# Editing a minibinder against leucyl/phenylalanyl-tRNA--protein transferase

The target is leucyl/phenylalanyl-tRNA--protein transferase from Gammaproteobacteria.

Target sequence: MIPWLHPARLEFPPVHTALEEPNGLLAAGGDLRPDRILAAYRNGIFPWFNDDEPILWWSPDPRCVLIPSELHISRSLRKTLRKQHYSVTFDTAFAEVIAACAAPRTYSAGTWISPRMQNAYLELHRLGHGHSVEVWMEDQLVGGLYGLAIGGVFFGESMFSTRTDASKIAFAHLVEHLKNWGYALIDCQVYNDHLASLGAREIPRPTFIAQLNKLLQLQPEHEWRASHCFQHEGSAS

Starting binder: SPVDPANSIAYSMLRDMSGVAELAQRADPGRHRFDLRLLDHLDESLEIVLEGPEGRDPEVQRLLREYRRKAAAVRAQ

In silico complex, binder last:
């Protein structure tokens, strides 16, 4: 069984009570107000649901993460990063990025980034918790991603690409900046081959929660502004 | 005291579970199976909620009858 959240209280059940099948289903109901979403993420919980379903809250075991020093950059991607036939910005087009992530895809089974979800994450962005990465080519937004920064953790939500490697470019620049800014963990929630090719891996949920609790005590102080990187790395020519 | 809908687990739960049952009747097979399994898990939690003080509220009981009718219809498909 899974509990239904109280409409006025922000408590979540312990993550170890999440179902094994479907993996990580923890609770249903509640709302998408900012303080509830932040309370969820601080406990290793995230909302994920179809537009026509109740809100569903998840904490899968294992959890997919990327440690910034473990980022894998293929030879072809490294050449692209050195050429920099693009520009990268942060937080200049959050609404456009999340809308692009929500757009229908030929291989996507559902539309979990509903208007309700978009509105909730736009508000988290206005409050300083939600951030976006934009990849520009010829003044066109060709790739990007968005997520939440809480303590020393970045929770990656979704990414999109309309040009070859554009989402990988966004992710590589994000990870390099997060590393330099003092973030120690990137949450990817669930495994997929795309993020695994970039060095993401699965860890036990108890290990993830222990790391999260430590990293929530950090408060990285920086602007969300792009710096130059990758231009002078000669070791993989 | 009467149950306050803004603070009622049972009220919000039954309303949304009824919505799931309605949508499951029209869903493709994969979504249909997921929705029915979701209702099975929620039915267990609903039993616990209804054993508490909200279970005797007349509006909660009306919503429960509506939910049970819709859930039975989709499970008969």
């Amino acid at each position: 069984m899974i509990p239904w959240l109280h409409p006025a209280r922000l408590e979540f059940p312990p993550v170890h009570t999440a179902l094994e099948e479907p993996n990580g289903l923890l609770a249903a109901g509640g709302d998408l107000r900012p303080d509830r979403i932040l309370a969820a993420y601080r406990n290793g919980i995230f909302p994920w649901f179809n537009d026509d379903e109740p809100i569903l809250w998840w904490s899968p075991d294992p959890r997919c993460v990327l440690i910034p020093s473990e980022l894998h950059i293929s030879r072809s991607l490294r050449k692209t990063l050195r050429k920099q036939h693009y520009s990268v910005t942060f937080d200049t087009a959050f609404a456009e990025v999340i809308a692009a992530c929500a757009a229908p895809r030929t291989y996507s089974a559902g539309t979990w980034i509903s208007p309700r979800m978009q509105n909730a994450y736009l508000e988290l962005h206005r409050l300083g918790h939600g951030h976006s990465v934009e990849v520009w080519m010829e003044d066109q937004l060709v790739g990007g991603l968005y997520g939440l920064a809480i303590g020393g953790v970045f929770f990656g939500e979704s990414m999109f690409s309309t040009r070859t490697d554009a989402s990988k470019i966004a992710f590589a620049h994000l990870v390099e900046h997060l590393k330099n800014w003092g973030y120690a963990l990137i949450d990817c929630q669930v495994y997929n081959d795309h993020l695994a090719s970039l060095g993401a891996r699965e860890i036990p949920r108890p290990t993830f929660i222990a790391q999260l609790n430590k990293l929530l005590q950090l408060q990285p102080e920086h602007e969300w502004r792009a710096s130059h990187c990758f231009q002078h790395e000669g070791s993989a020519s | 005291s009467p149950v306050d809908p803004a603070n009622s687990i049972a009220y919000s739960m039954l309303r949304d579970m009824s919505g799931v049952a309605e949508l499951a009747q029209r869903a493709d097979p994969g979504r249909h199976r997921f929705d029915l399994r979701l209702l099975d898990h929620l039915d267990e939690s609903l039993e616990i909620v209804l054993e508490g003080p909200e279970g005797r509220d007349p509006e909660v009981q009306r919503l429960l009858r509506e939910y049970r009718r819709k859930a039975a219809a989709v499970r008969a498909q």

Every structure and binding outcome here is predicted, and none has been measured.

## Step 1: H32R, H41G and V74A

In the binder's second helix, H41 rests against target L19. Neither H32, in the same helix, nor V74, in the third, makes lasting contact. When H32R, H41G and V74A are introduced, predicted binding improves, and all three are carried forward.

G41 forms a backbone-to-backbone hydrogen bond with target I2, and binder R37 gains one to the backbone of target E21. R32 and A74 stay out of contact. Removing the histidine ring may let the backbones approach, although no edit is tested alone.

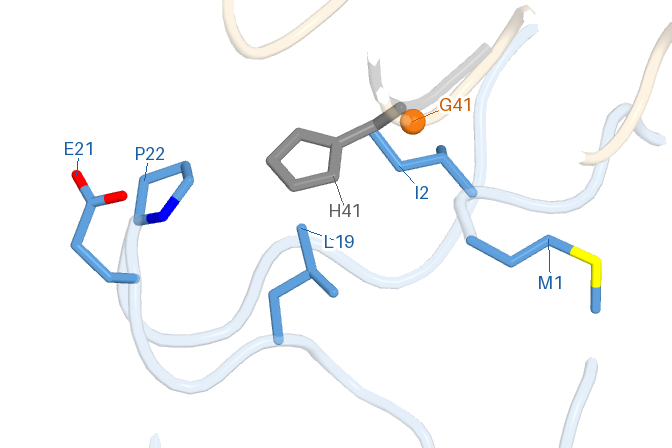
H41G near target M1, I2 and L19, with the old side chain gray, the new residue orange and the target blue. Throughout, dashed lines are the polar contacts of just the one model drawn; the text counts only contacts that most of the models share.

## Step 2: S45T

Binder S45, in helix 2, hydrogen-bonds to the backbone of target I2. Against the best design so far, S45T is predicted to lose heavily.

Threonine keeps the bond, but binder F34 leaves target P22 and W58, and binder R37 loses its hydrogen bond. The added methyl group may shift the helix in a tight space.

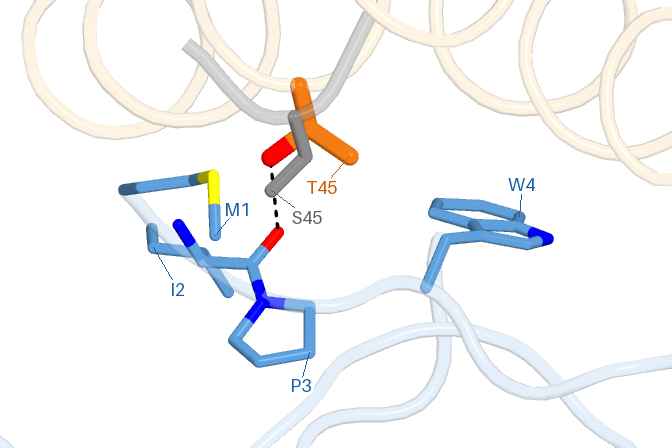
S45T beside target M1, I2, P3 and W4.

## Step 3: V20S, R31F and L42M

Binder V20, in helix 1, touches target P54. In helix 2, R31 forms salt bridges with target D52 and E53, and L42 lies against target I2 and W4. Computed affinity following V20S, R31F and L42M turns out far lower.

The variant has no reliable bound structure. Lost charge pairing and altered nonpolar packing are both plausible causes.

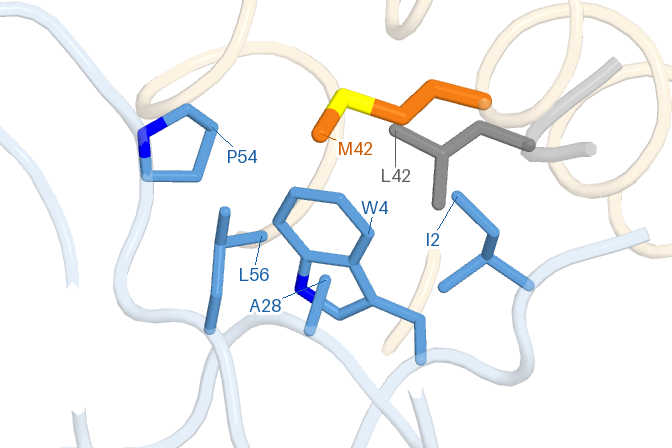
L42M near target I2, W4 and L56.

## Step 4: L23S, E44W and S45A

Binder L23, in helix 1, meets target D52. In helix 2, E44 and S45 hydrogen-bond to the backbone of target M1 and I2, respectively. The predicted affinity of the L23S, E44W and S45A variant falls sharply.

Its placement is uncertain. Alanine lacks serine's hydroxyl and tryptophan is much bulkier than glutamate, so the hold on the target's N-terminus may suffer.

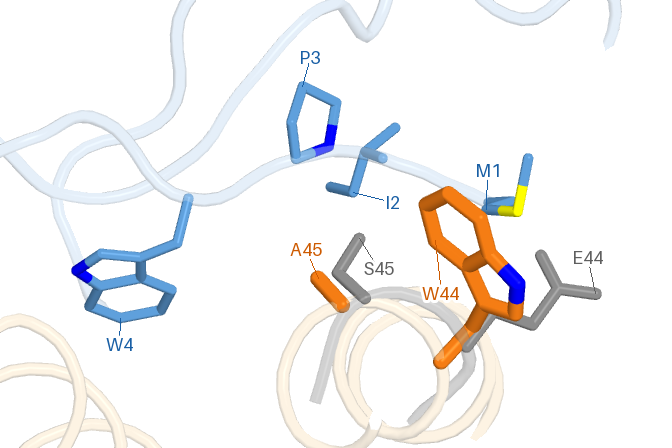
S45A and E44W beside target M1, I2 and P3.

## Step 5: R37K

Binder R37 reaches from helix 2 to hydrogen-bond with the backbone of target E21. With R37K, the modelled interaction loses strength against the best design so far.

Lysine only grazes E21. Since the charge is unchanged, arginine's reach and broad hydrogen-bonding group probably matter.

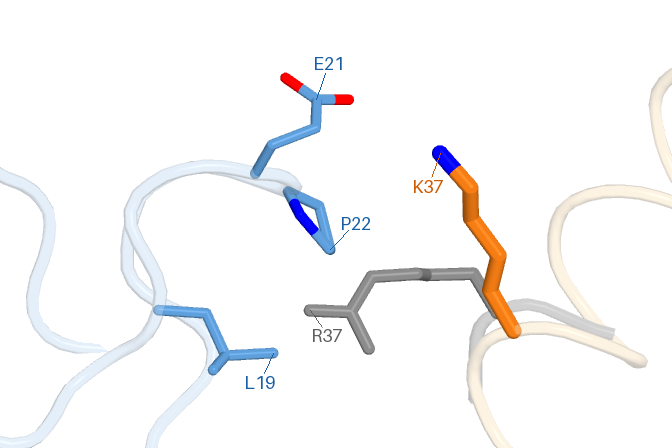
R37K near target L19, E21 and P22.

## Step 6: S12K

Binder S12, in helix 1, sits against target W4. When S12K is introduced, predicted binding is essentially unchanged, and serine is retained.

Lysine merely brushes target W4 and P7. Its flexible chain can probably turn toward solvent at little cost.

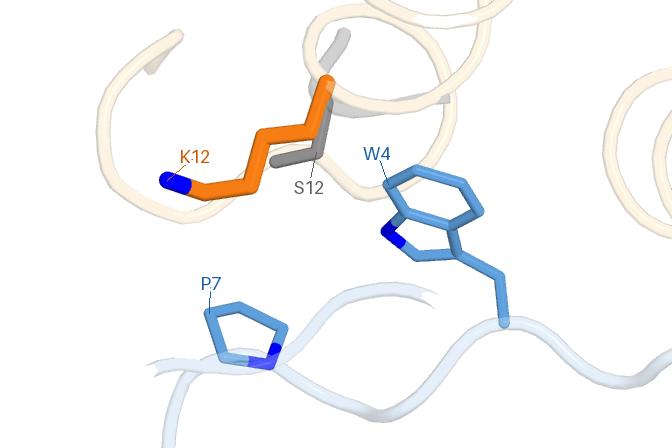
S12K beside target W4 and P7.

## Step 7: I9K

Binder I9, in helix 1, contacts target W4, H6 and P7. Against the best design so far, I9K likely loses on predicted binding.

Lysine still touches H6 and hydrogen-bonds to the W4 backbone, while binder F34 loses target P22 and W58. The polar bond apparently fails to replace isoleucine's nonpolar fit against the rings.

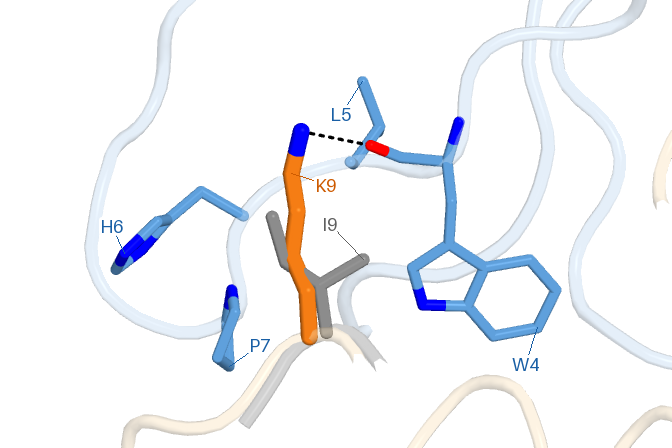
I9K near target W4, H6 and P7.

## Step 8: D35Y

Binder D35, in helix 2, places a negative charge close to that of target E53. Computed affinity following D35Y turns out higher, and this variant becomes the best design so far.

Tyrosine both lies against E53 and hydrogen-bonds to it. Binder L23 also gains contact with E53, although binder R31 gives up its salt bridge to target D52. Replacing repulsion with a hydrogen-bonding ring probably explains the gain.

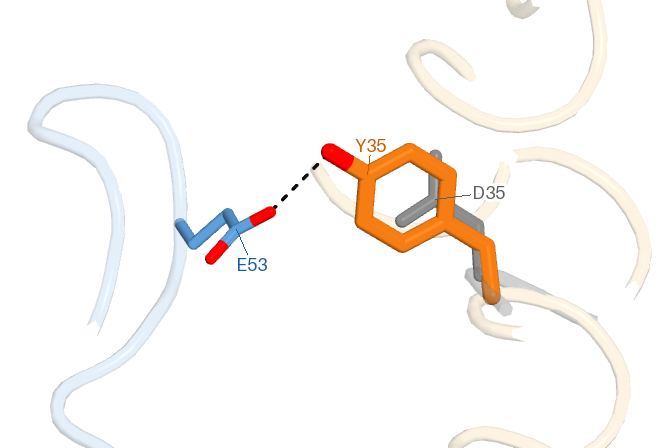
D35Y beside target E53.

## Step 9: R37N, L38W and L42Y

Along binder helix 2, R37 contacts target L19 and E21, L38 meets L56 on a target strand, and L42 touches target I2 and W4. The predicted affinity of the R37N, L38W and L42Y variant decreases greatly.

No trustworthy complex emerges. The large rings may overfill the space the leucines occupy, and asparagine lacks arginine's reach.

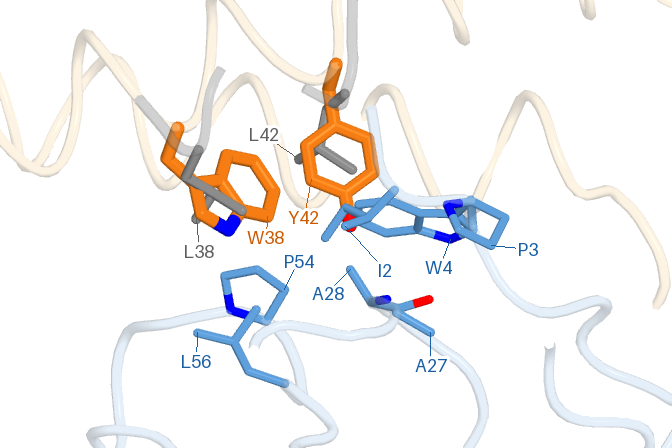
L42Y and L38W among target I2, W4, P54 and L56.

## Step 10: I9S, L38Y and E44I

Binder I9 touches target W4 and H6, L38 touches target L56, and E44 bonds to the backbone of target M1. With I9S, L38Y and E44I, the modelled interaction loses much of its strength.

The binder cannot be placed with confidence. Reduced packing at 9, crowding at 38 or a missing hydrogen bond at 44 could each contribute.

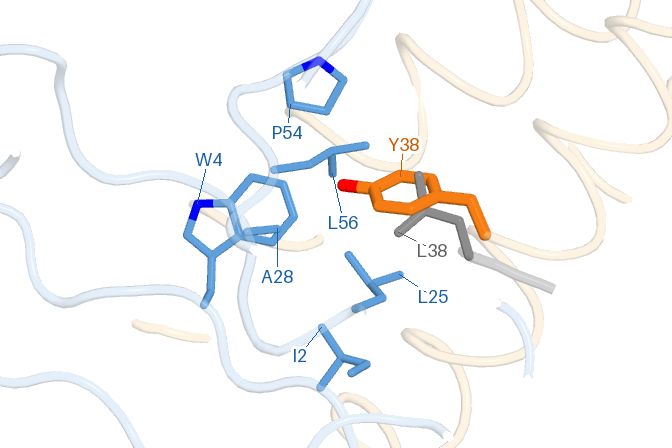
L38Y near target L25, P54 and L56.

## Step 11: R37M, L38A and L42E

These binder positions face target L19 and E21 (R37), L56 (L38), and I2 and W4 (L42). When R37M, L38A and L42E are introduced, predicted binding is greatly weakened.

The bound arrangement is unresolved. Alanine may leave a cavity, glutamate would bring charge to a nonpolar patch, and methionine cannot donate arginine's hydrogen bond.

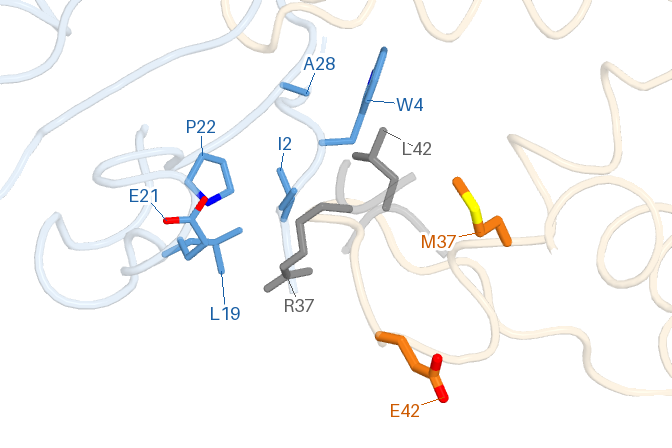
R37M and L42E, laid onto the earlier design's pose, near target I2, W4, L19 and E21.

## Step 12: S12A, L23K and R37H

Binder S12 hydrogen-bonds to target W4, L23 rests on target D52 and E53, and R37 spans target L19 and E21. Against the best design so far, S12A, L23K and R37H together are expected to bind more weakly.

A12 touches W4 without the hydrogen bond, while K23 adds one to the D52 backbone. H37 keeps the E21 bond but misses L19, and binder F34 loses target W58. These losses may outweigh the new bond.

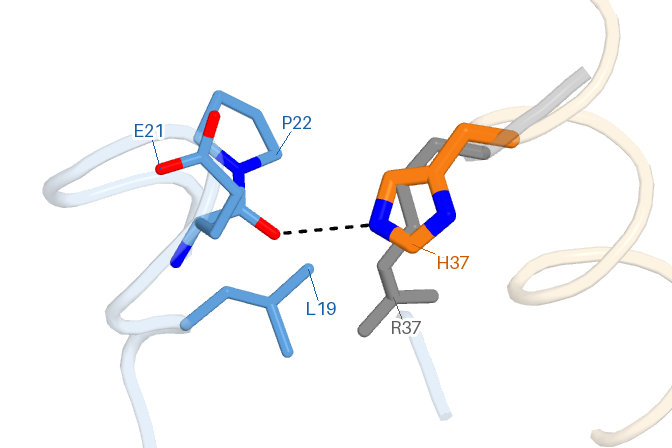
R37H near target L19, E21 and P22.

## Step 13: Y35N

Binder Y35 lies along target E53 and hydrogen-bonds to it. Computed affinity following Y35N turns out far lower.

Asparagine scarcely reaches E53. A neutral, polar side chain is apparently insufficient without tyrosine's length and surface.

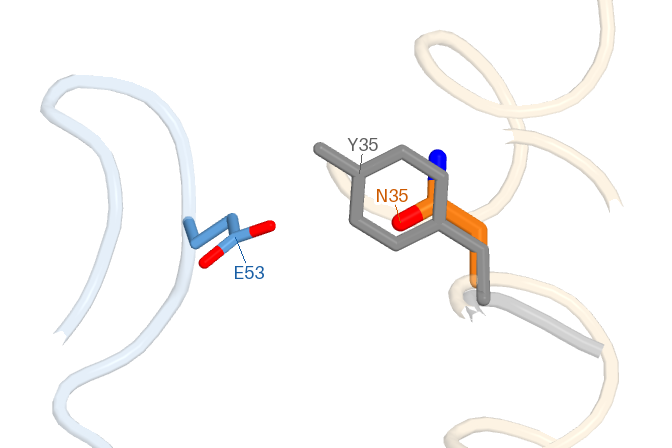
Y35N beside target E53.

## Step 14: L23V, F34Y and Y35E

Binder F34, in helix 2, nestles among target P22, L56 and W58, while L23 and Y35 both contact target E53. The predicted affinity of the L23V, F34Y and Y35E variant drops steeply.

V23 touches only target D52, Y34 makes only glancing contacts, and E35 puts negative charge back beside E53. Binder R31 switches from E53 to D52. Repulsion and a poorly accommodated hydroxyl may both contribute.

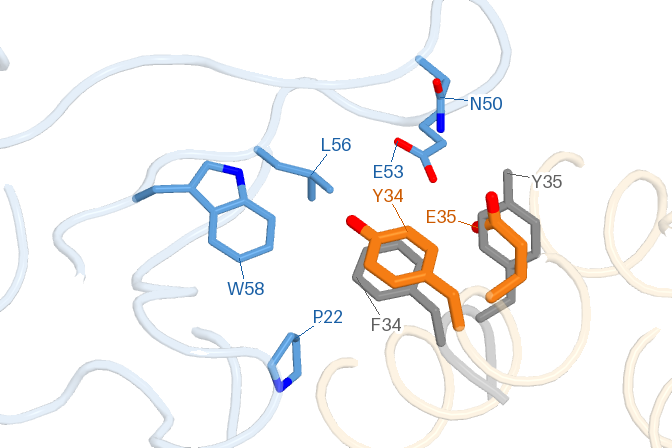
F34Y and Y35E near target P22, E53, L56 and W58.

## Step 15: Y35F, R37M and E44D

Binder Y35, R37 and E44 hydrogen-bond to target E53, E21 and M1, respectively. With Y35F, R37M and E44D, the modelled interaction loses strength.

F35 still touches E53, D44 still touches M1, and M37 meets target P22, but none keeps its hydrogen bond. Binder F34 also loses target W58. Packing alone seems insufficient, though the individual costs are unknown.

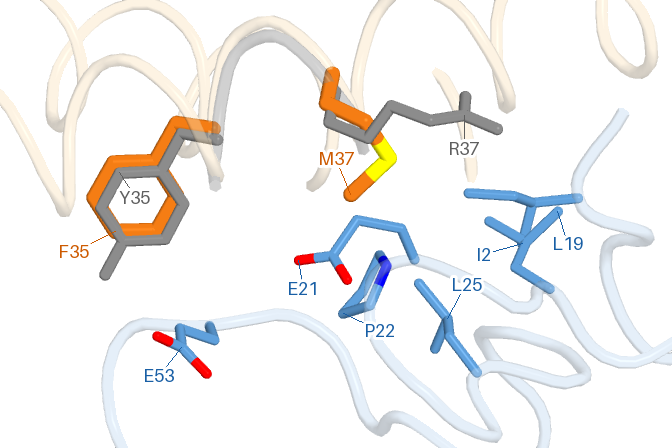
R37M and Y35F near target L19, E21, P22 and E53.

## Step 16: L23E, F34I and Y35L

Binder L23 and Y35 contact target E53, and F34 sits against target P22, L56 and W58. When L23E, F34I and Y35L are introduced, predicted binding is weakened.

E23 and L35 touch target D52 rather than E53, and I34 has no lasting contact. Binder V20 and L38 pick up E53, but R37 loses its hydrogen bond. Smaller side chains probably cannot stand in for the aromatic rings.

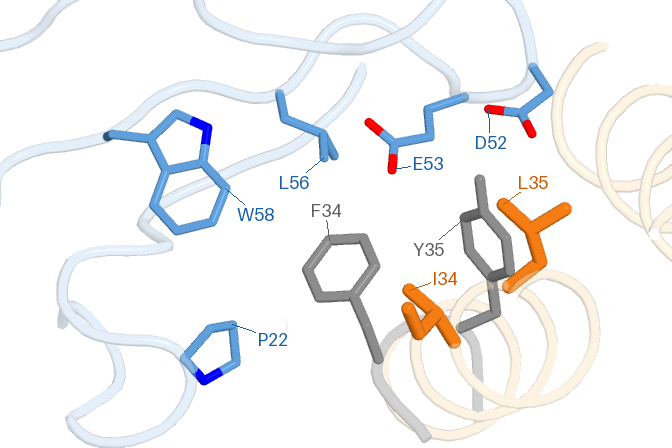
F34I and Y35L near target P22, D52, E53, L56 and W58.

## What the target wants from a binder

The best design is that of step 8, carrying H32R, D35Y, H41G and V74A. It is predicted to bind far better than the starting binder, with a confidently modelled interface.

Final binder: SPVDPANSIAYSMLRDMSGVAELAQRADPGRRRFYLRLLDGLDESLEIVLEGPEGRDPEVQRLLREYRRKAAAARAQ

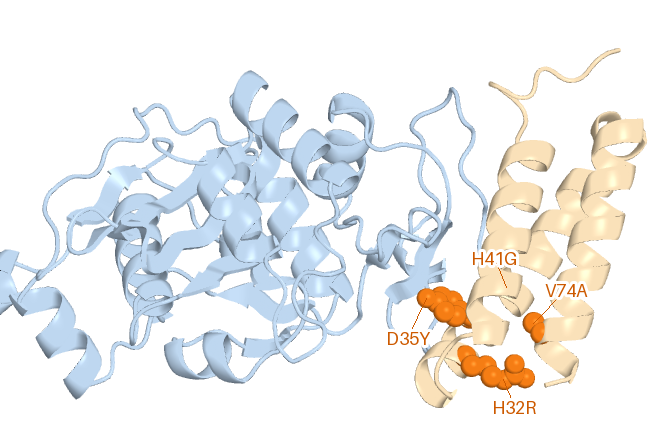
The final complex, with the target pale blue, the binder pale orange and the side chains changed from the start as orange spheres.

The predictions favor a close fit to the target's N-terminus, with binder G41, E44 and S45 hydrogen-bonding to its backbone and nonpolar I9, M13 and L42 against target W4. Binder position 12 tolerates lysine.

At the target's acidic loop, they favor binder Y35 on target E53, supported by L23 and the positive charge of R31. Binder R37 suits the target's L19 and E21 loop, while F34 and L38 cover target L56, with F34 also reaching P22 and W58. The case for L23, R31, F34, L38, G41, L42 and E44 rests on contacts and combined edits, and M13 is never varied.

The predictions argue against threonine at binder position 45, lysine at 9 or 37, and a short polar or acidic side chain at 35. More tentatively, they disfavor replacing F34 or the leucines at 38 and 42.